Biochemist: The target is a bacterial dinitrogenase iron-molybdenum cofactor biosynthesis protein, with this sequence: MKVAVTSNDGTLQGAVDERFGRCKKLVVYDIGTKAVEVIDNKANMGMAQGAGIQTAQNVVNAGAKTVISGHFGPKAFQVLKAAGIEIYSVANVTVGEAIQRFEQGQLKRLDGADVDSHW

The starting minibinder reads: SPPEESEEEEEEFLRQMLANFQRTYDRLERELKSGSGSPEERRELEDYLRRFLRAMLAILRIFLQ

Co-folded model of the target and the binder:
């Protein structure tokens, strides 16, 4: 099973990039093999619209069943949810810490209306 | 950005996504038709294809709305 984490610099020691659609990198971790793949997401940073959708497509294309980031736009969230991808939010942690907490069952899943914002 | 430029960017984005979709679909179809892989590996490919198609449908609904 693969987990995608949005990242500033592509390292496990670096911070999670809390902006899902504008992240520079995706770190894709295979829980079974413990393999780490880093995917460049830089092309999405300059888009006026569709950056979150393209990032969501990149997560799907990577074969991830789970994604960890901070803030998801409504269109990106819609695509991820339609694809059946489990969505988690974190703040102020490294990529490695986010993965560890996920593996330990310590992250709160986002499924629709449990987001603090009522938009 | 101005609305007209945004529409051109969305069209180009969709064209690129459809091209990527076609390449991914063609690869998965070849892998499934080869008959290789365990039953578990074939199931994983089918699940991946299902998720991929659902994502594409969701994206198309967004741009057709």
């Amino acid at each position: 099973m693969k987990v995608a984490v949005t990242s500033n610099d592509g390292t496990l020691q670096g911070a999670v990039d809390e902006r899902f659609g504008r992240c520079k990198k995706l770190v894709v971790y295979d829980i079974g093999t413990k393999a780490v793949e880093v995917i460049d997401n830089k092309a999405n940073m300059g888009m006026a619209q569709g950056a979150g959708i393209q990032t969501a497509q990149n997560v799907v294309n990577a074969g991830a069943k789970t994604v960890i980031s901070g803030h998801f736009g409504p269109k990106a969230f819609q695509v991820l949810k339609a694809a059946g991808i489990e969505i988690y939010s974190v703040a102020n942690v490294t990529v490695g810490e986010a993965i560890q907490r996920f593996e330990q069952g310590q992250l709160k899943r986002l499924d629709g209306a449990d987001v603090d914002s009522h938009w | 950005s101005p609305p007209e430029e945004s529409e051109e960017e969305e069209e180009e984005f969709l064209r690129q996504m459809l091209a990527n979709f076609q390449r991914t679909y063609d690869r998965l179809e070849r892998e499934l038709k080869s008959g290789s892989g365990s039953p578990e590996e074939r199931r994983e490919l089918e699940d991946y294809l299902r998720r991929f198609l659902r994502a594409m449908l969701a994206i198309l609904r967004i741009f057709l709305q």

How does it sit?

Structural biologist: All structures and binding effects here are computed, not measured. The binder presents two helices. From the first, F13 rests on target M47, I53 and Q54, and M17 on target Q57. Along the second, Y48 meets target N61, R51 lies against target K65 and A83, and F52 and A55 cover target V60. Binder A58, I59, I62 and F63 face the patch around target I53 and V79. This design is our first reference, and each predicted improvement takes over that role.

Biochemist: What does F to L at position 13 of the binder do?

Structural biologist: Predicted binding is essentially unchanged, so the reference stays. Leucine keeps target M47 and Q54 and trades I53 for G50. Binder M17 picks up target I53 as F63 leaves it. An aromatic ring seems dispensable here.

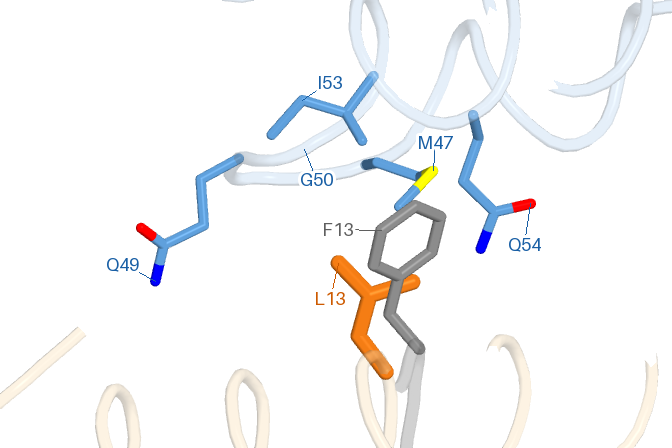
F to L at position 13 near target M47, G50, I53 and Q54, with the old side chain gray, the new one orange and target residues blue. These views use one predicted model apiece and draw its polar contacts as dashes; a bond that most other predictions lack is treated as absent in the text.

Biochemist: And R to Q at position 51, A to Y at 55 and I to Y at 59?

Structural biologist: The predicted effect is strongly negative, with no reliable placement of the binder. In the reference, A55 sits on target V60 and I59 on target I53 and V79. Tyrosines may crowd those spots, but losing R51 could also be responsible.

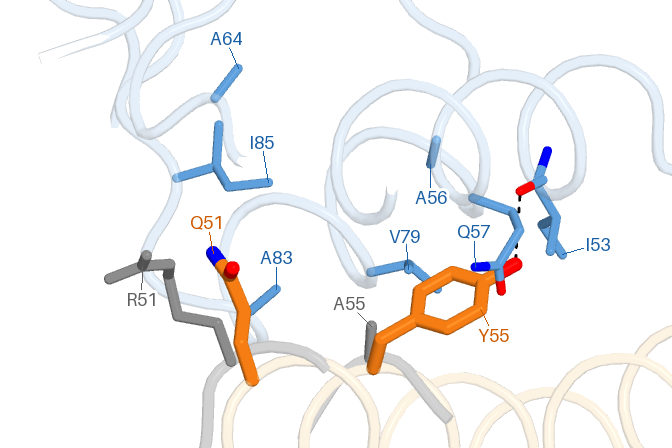
A to Y at position 55 and R to Q at 51, with target Q57, A64, V79 and A83.

Biochemist: What about R to Y at position 51 alone?

Structural biologist: That is predicted to impair binding severely, and the pose becomes uncertain. R51 lies against target K65 and A83, despite sharing the lysine's positive charge. Its long, flexible chain may fit where a rigid ring cannot.

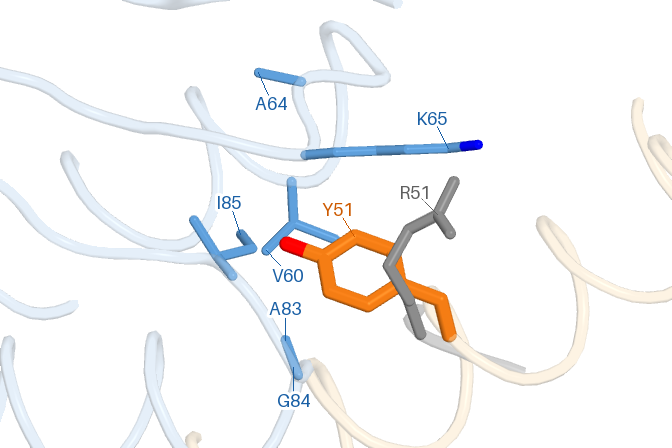
R to Y at position 51, overlaid on the earlier pose, with target A64, K65 and A83.

Biochemist: How does E to P at position 44 fare?

Structural biologist: Its predicted effect is negative. Neither residue touches the target consistently, so contacts offer no explanation. Proline lacks a backbone amide hydrogen and may disturb the second helix.

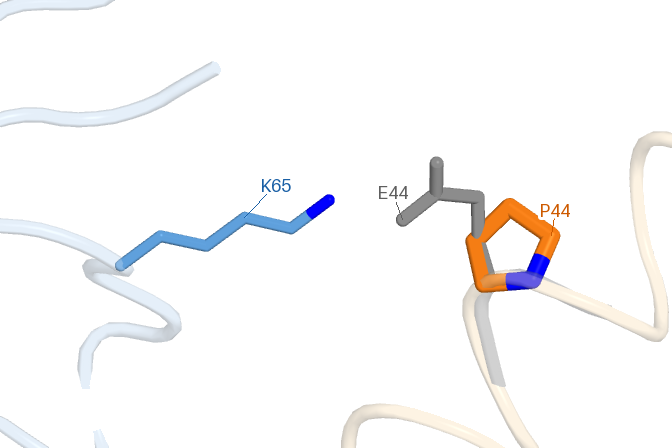
E to P at position 44, with target K65.

Biochemist: And E to Q at position 10?

Structural biologist: The predicted effect is neutral, and we keep the reference. E10 only grazes target Q49, and glutamine makes no lasting contact, so the charge appears to matter little.

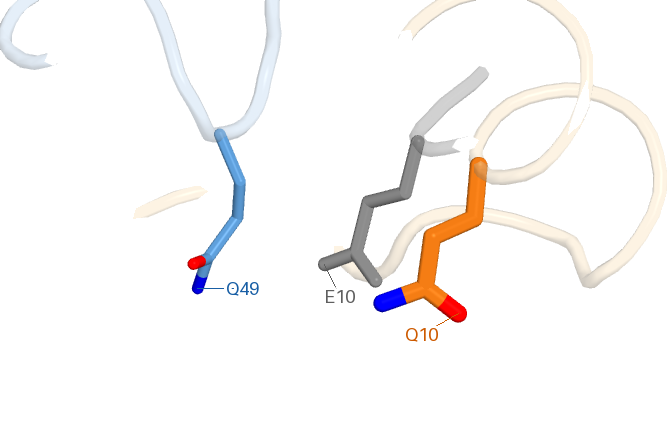
E to Q at position 10, with target Q49.

Biochemist: What happens with Y to S at position 48?

Structural biologist: It is predicted to improve binding and becomes the reference. Tyrosine lies on target N61 and G63 and hydrogen-bonds to the N61 backbone, while serine just brushes G63. However, binder T24 now hydrogen-bonds to target N61, and F13 reaches target G50. Binder R51 escapes its close charge pairing with target K65, though R54 loses target A82. Removing the ring may let the helices settle more comfortably.

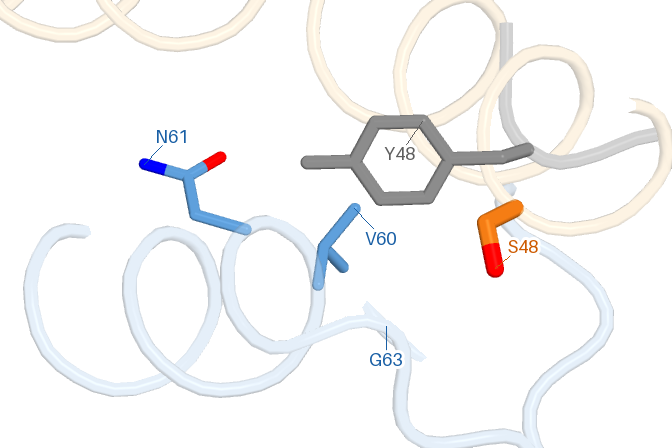
Y to S at position 48, with target V60, N61 and G63.

Biochemist: What about F to H at position 13 with I to A at 59?

Structural biologist: The pair is predicted to impair binding. Histidine keeps target M47 but gives up G50 and I53, and alanine scarcely reaches target I53 and V79, which isoleucine covers. Binder F52 also leaves target V60. Both mutations reduce nonpolar contact, so either could be the cause.

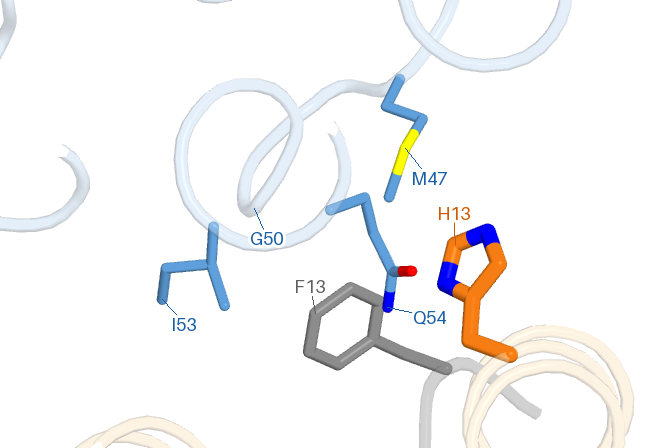
F to H at position 13, with target M47, G50, I53 and Q54.

Biochemist: And E to L at position 5, E to L at 44 and I to A at 62?

Structural biologist: Here the predicted effect is strongly negative, and no dependable pose emerges. The glutamates have little or no target contact, whereas I62 rests on target I53, K75 and Q78. Trimming it is a plausible cause, though not an isolated one.

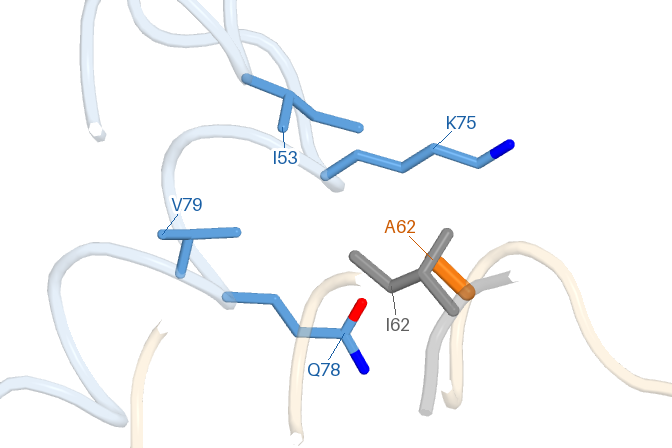
I to A at position 62, with target I53, K75, Q78 and V79.

Biochemist: How about R to E at position 51, A to Y at 55 and M to S at 56?

Structural biologist: They are predicted to impair binding greatly, leaving the binder's position unresolved. Glutamate might seem a natural partner for target K65, but it cannot donate the hydrogen bond that R51 now makes to the target A64 backbone. Tyrosine also adds bulk at target V60, and serine shortens a chain lying on target Q57. Their contributions can't be separated.

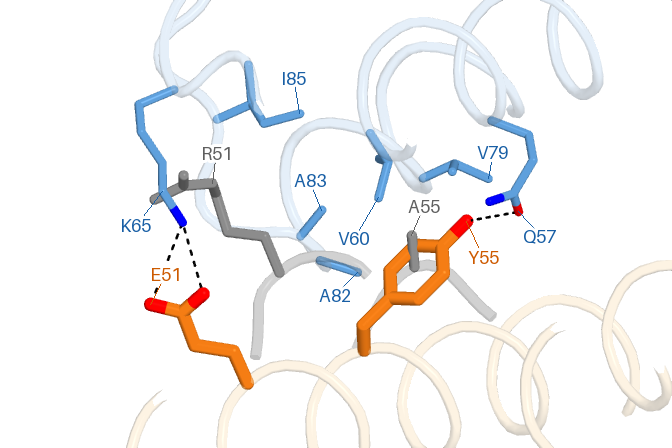
A to Y at position 55 and R to E at 51, with target V60, K65, V79 and A83.

Biochemist: What comes of E to Y at position 10, M to I at 17 and S to A at 36?

Structural biologist: The predicted effect is positive, and all three enter the reference. M17 only skims target Q54 and Q57, whereas isoleucine nestles against both, with a backbone hydrogen bond to Q57. Binder Q16 gains a hydrogen bond to target Q54. Positions 10 and 36 have no persistent contact before or after. That points to isoleucine, without proving it.

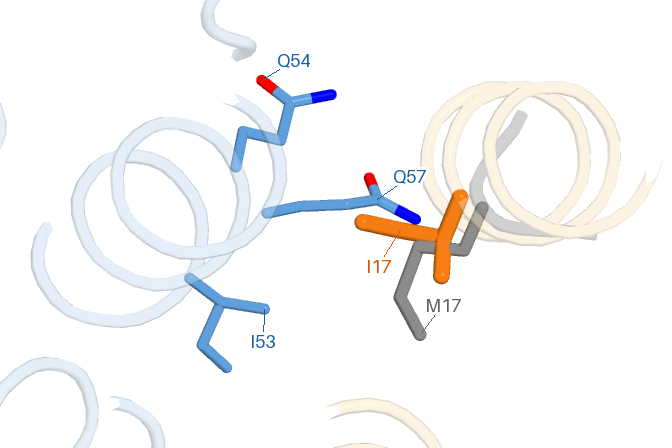
M to I at position 17, with target I53, Q54 and Q57.

Biochemist: And P to G at position 2, F to I at 13 and I to F at 59?

Structural biologist: A large negative effect is predicted, with no trustworthy pose. Glycine may loosen the binder's opening loop, while the other mutations reshape both helices where they meet target I53. Since leucine is tolerated at 13, any problem there could reflect isoleucine's branching near the backbone.

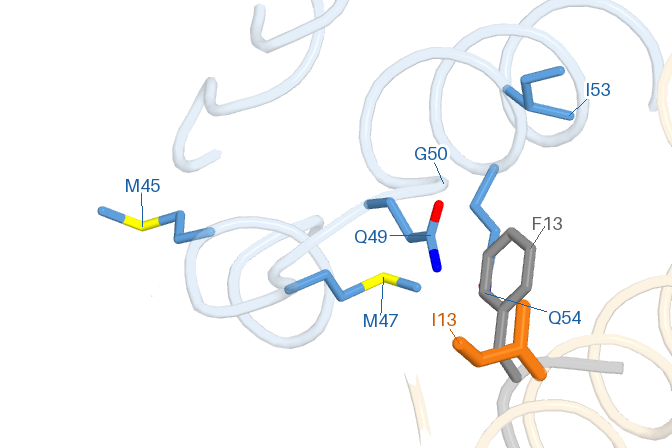
F to I at position 13, with target M47, G50, I53 and Q54.

Biochemist: What does I to W at position 62 do?

Structural biologist: It is predicted to impair binding. Tryptophan retains target I53 and K75 but loses Q78. Its broad, flat ring apparently suits this spot less well than a compact aliphatic chain.

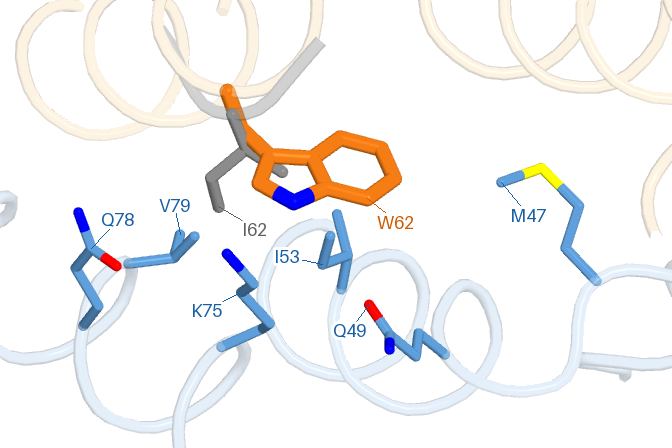
I to W at position 62, with target I53, K75, Q78 and V79.

Biochemist: How about E to V at position 9, A to M at 55 and Q to W at 65?

Structural biologist: The predicted effect is negative. Positions 9 and 65 stay clear of the target. Methionine extends beyond target V60 to Q57 and V79, but binder I17 loses target Q54 and its hydrogen bond to Q57, and R51 leaves target A83. Bulk at 55 may displace other contacts, though it never appears as a lone mutation.

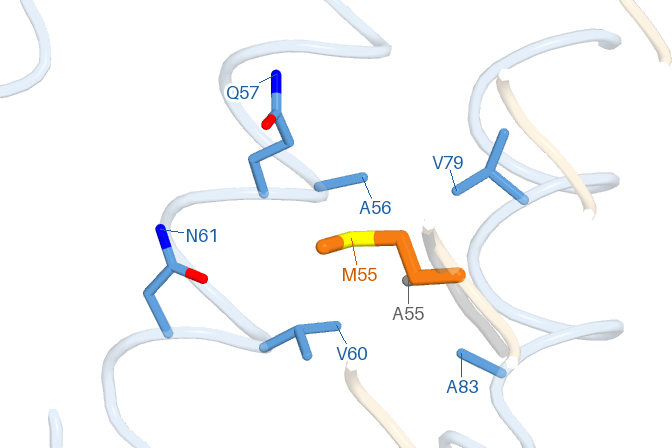
A to M at position 55, with target Q57, V60 and V79.

Biochemist: And F to I at position 52 with R to G at 54?

Structural biologist: Together they are predicted to improve binding greatly, giving a new reference. Isoleucine hardly reaches target V60, which phenylalanine covers, and glycine only grazes target A82 and A83, where arginine leans on A83. Binder Q16, R27 and R51 lose hydrogen bonds too. The gains lie far away: binder P2 and E5 settle on target A48, with E5 hydrogen-bonding to its backbone. Smaller side chains may let the binder shift and engage that loop, but neither mutation can take sole credit.

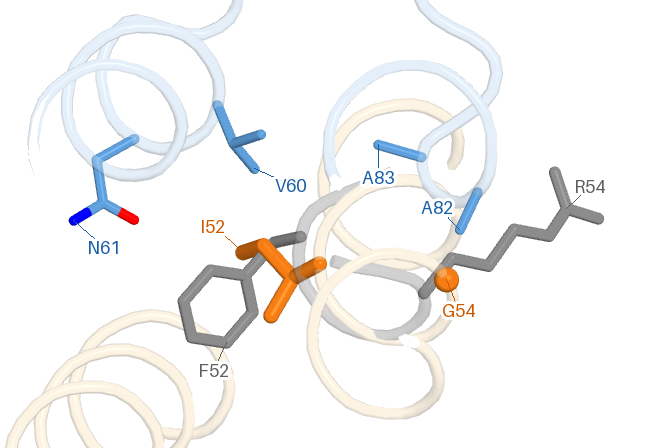
R to G at position 54 and F to I at 52, with target V60, A82 and A83.

Biochemist: What about P to M at position 2 and A to V at 58?

Structural biologist: That design is predicted to impair binding. Valine adds target A82 to alanine's contacts with Q78 and V79. But methionine meets target Q49 instead of A48, and binder E5 loses its hold on target M47 and A48. Either a looser opening loop or a nudge from valine could explain that.

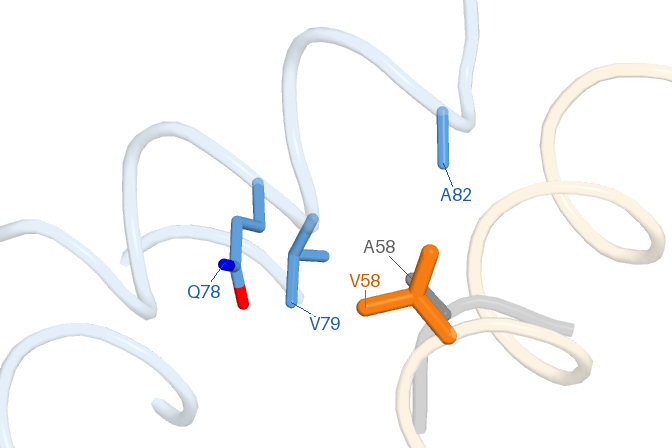
A to V at position 58, with target Q78, V79 and A82.

Biochemist: And N to L at position 20?

Structural biologist: The predicted effect is strongly negative, and the binder has no well-defined placement. N20 hydrogen-bonds to target Q57 and N61. Leucine is similar in size but cannot partner those amides, which probably explains the result.

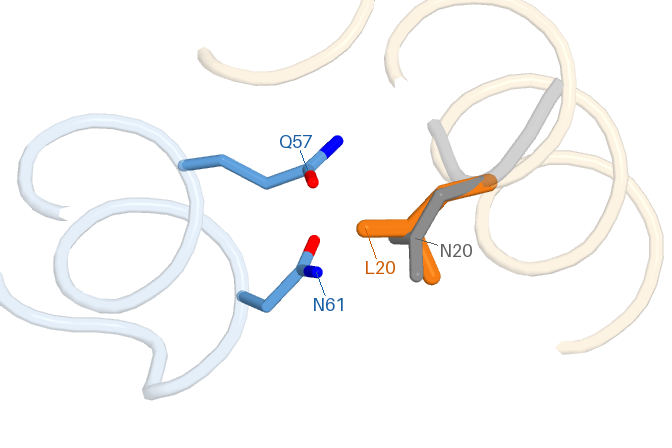
N to L at position 20, overlaid on the earlier pose, with target Q57 and N61.

Biochemist: What happens with I to E at position 17 and E to K at 44?

Structural biologist: They are predicted to impair binding severely. Glutamate keeps target Q54 and the backbone hydrogen bond to Q57, but loses isoleucine's packing against I53 and Q57. Lysine drops a faint contact with target M1. Binder N20 and E5 lose hydrogen bonds, and R51 again approaches the like charge of target K65. A charge beside nonpolar I53 is the likelier culprit, though both mutations may contribute.

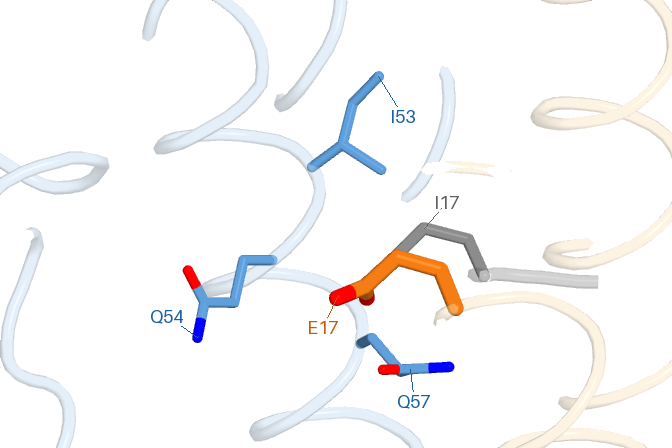
I to E at position 17, with target I53, Q54 and Q57.

Biochemist: And E to M at position 5, I to F at 52 and G to R at 54?

Structural biologist: The predicted effect is large and negative. Methionine touches target Q49 but cannot reproduce glutamate's hydrogen bonds to the target A48 and Q49 backbone. Restoring F52 and R54 brings back their contacts and the hydrogen bonds from binder Q16, R27 and R51, while P2, Y10 and I17 lose target A48, Q49 and I53 respectively. This suggests that engaging the loop is worth more than the recovered bonds.

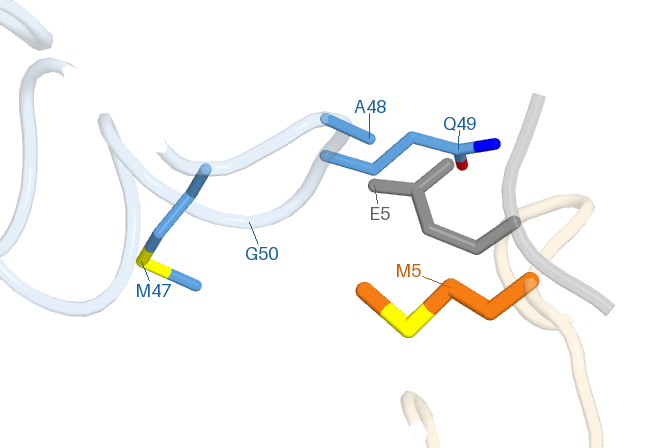
E to M at position 5, with target M47, A48, Q49 and G50.

Biochemist: Which design comes out best overall?

Structural biologist: The one carrying Y10, I17, A36, S48, I52 and G54. It has a confidently modelled interface and is predicted to bind far better than the start. Its sequence is: SPPEESEEEYEEFLRQILANFQRTYDRLERELKSGAGSPEERRELEDSLRRILGAMLAILRIFLQ

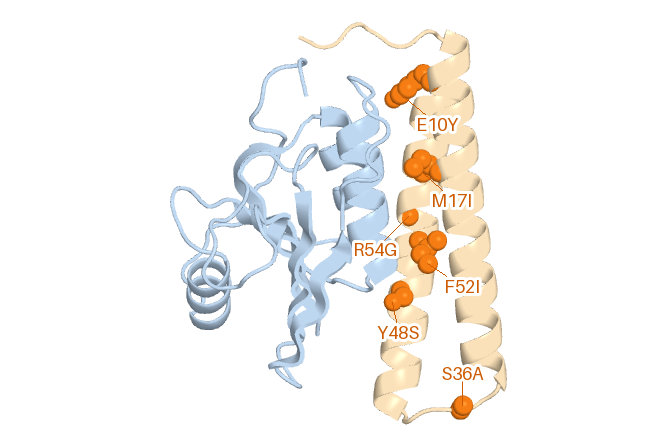
The final complex, with the target pale blue, the binder pale orange and side chains that differ from the start as orange spheres.

Biochemist: So what does this target want from a binder?

Structural biologist: The predictions favor nonpolar side chains at binder positions 13 and 17, against target I53 and Q54, and F21 over target Q57 and V60. Beside them, polar N20 and T24 supply hydrogen bonds, N20 to target Q57 and both to N61. Binder P2 and E5 hold the target loop around A48, with E5 bonding to its backbone, while Y10 now meets target Q49 and K75. On the second helix, they favor arginine at 51, alanine at 55 and 58, isoleucine at 59 and 62, and reduced bulk at 48 and at 52 and 54 together.

Single mutations argue against tyrosine at 51, leucine at 20, tryptophan at 62 and proline at 44. Combined mutations caution, less firmly, against bulk at 55 and a charge at 17. Throughout, the predictions favor a good overall fit above extra contact at any one position.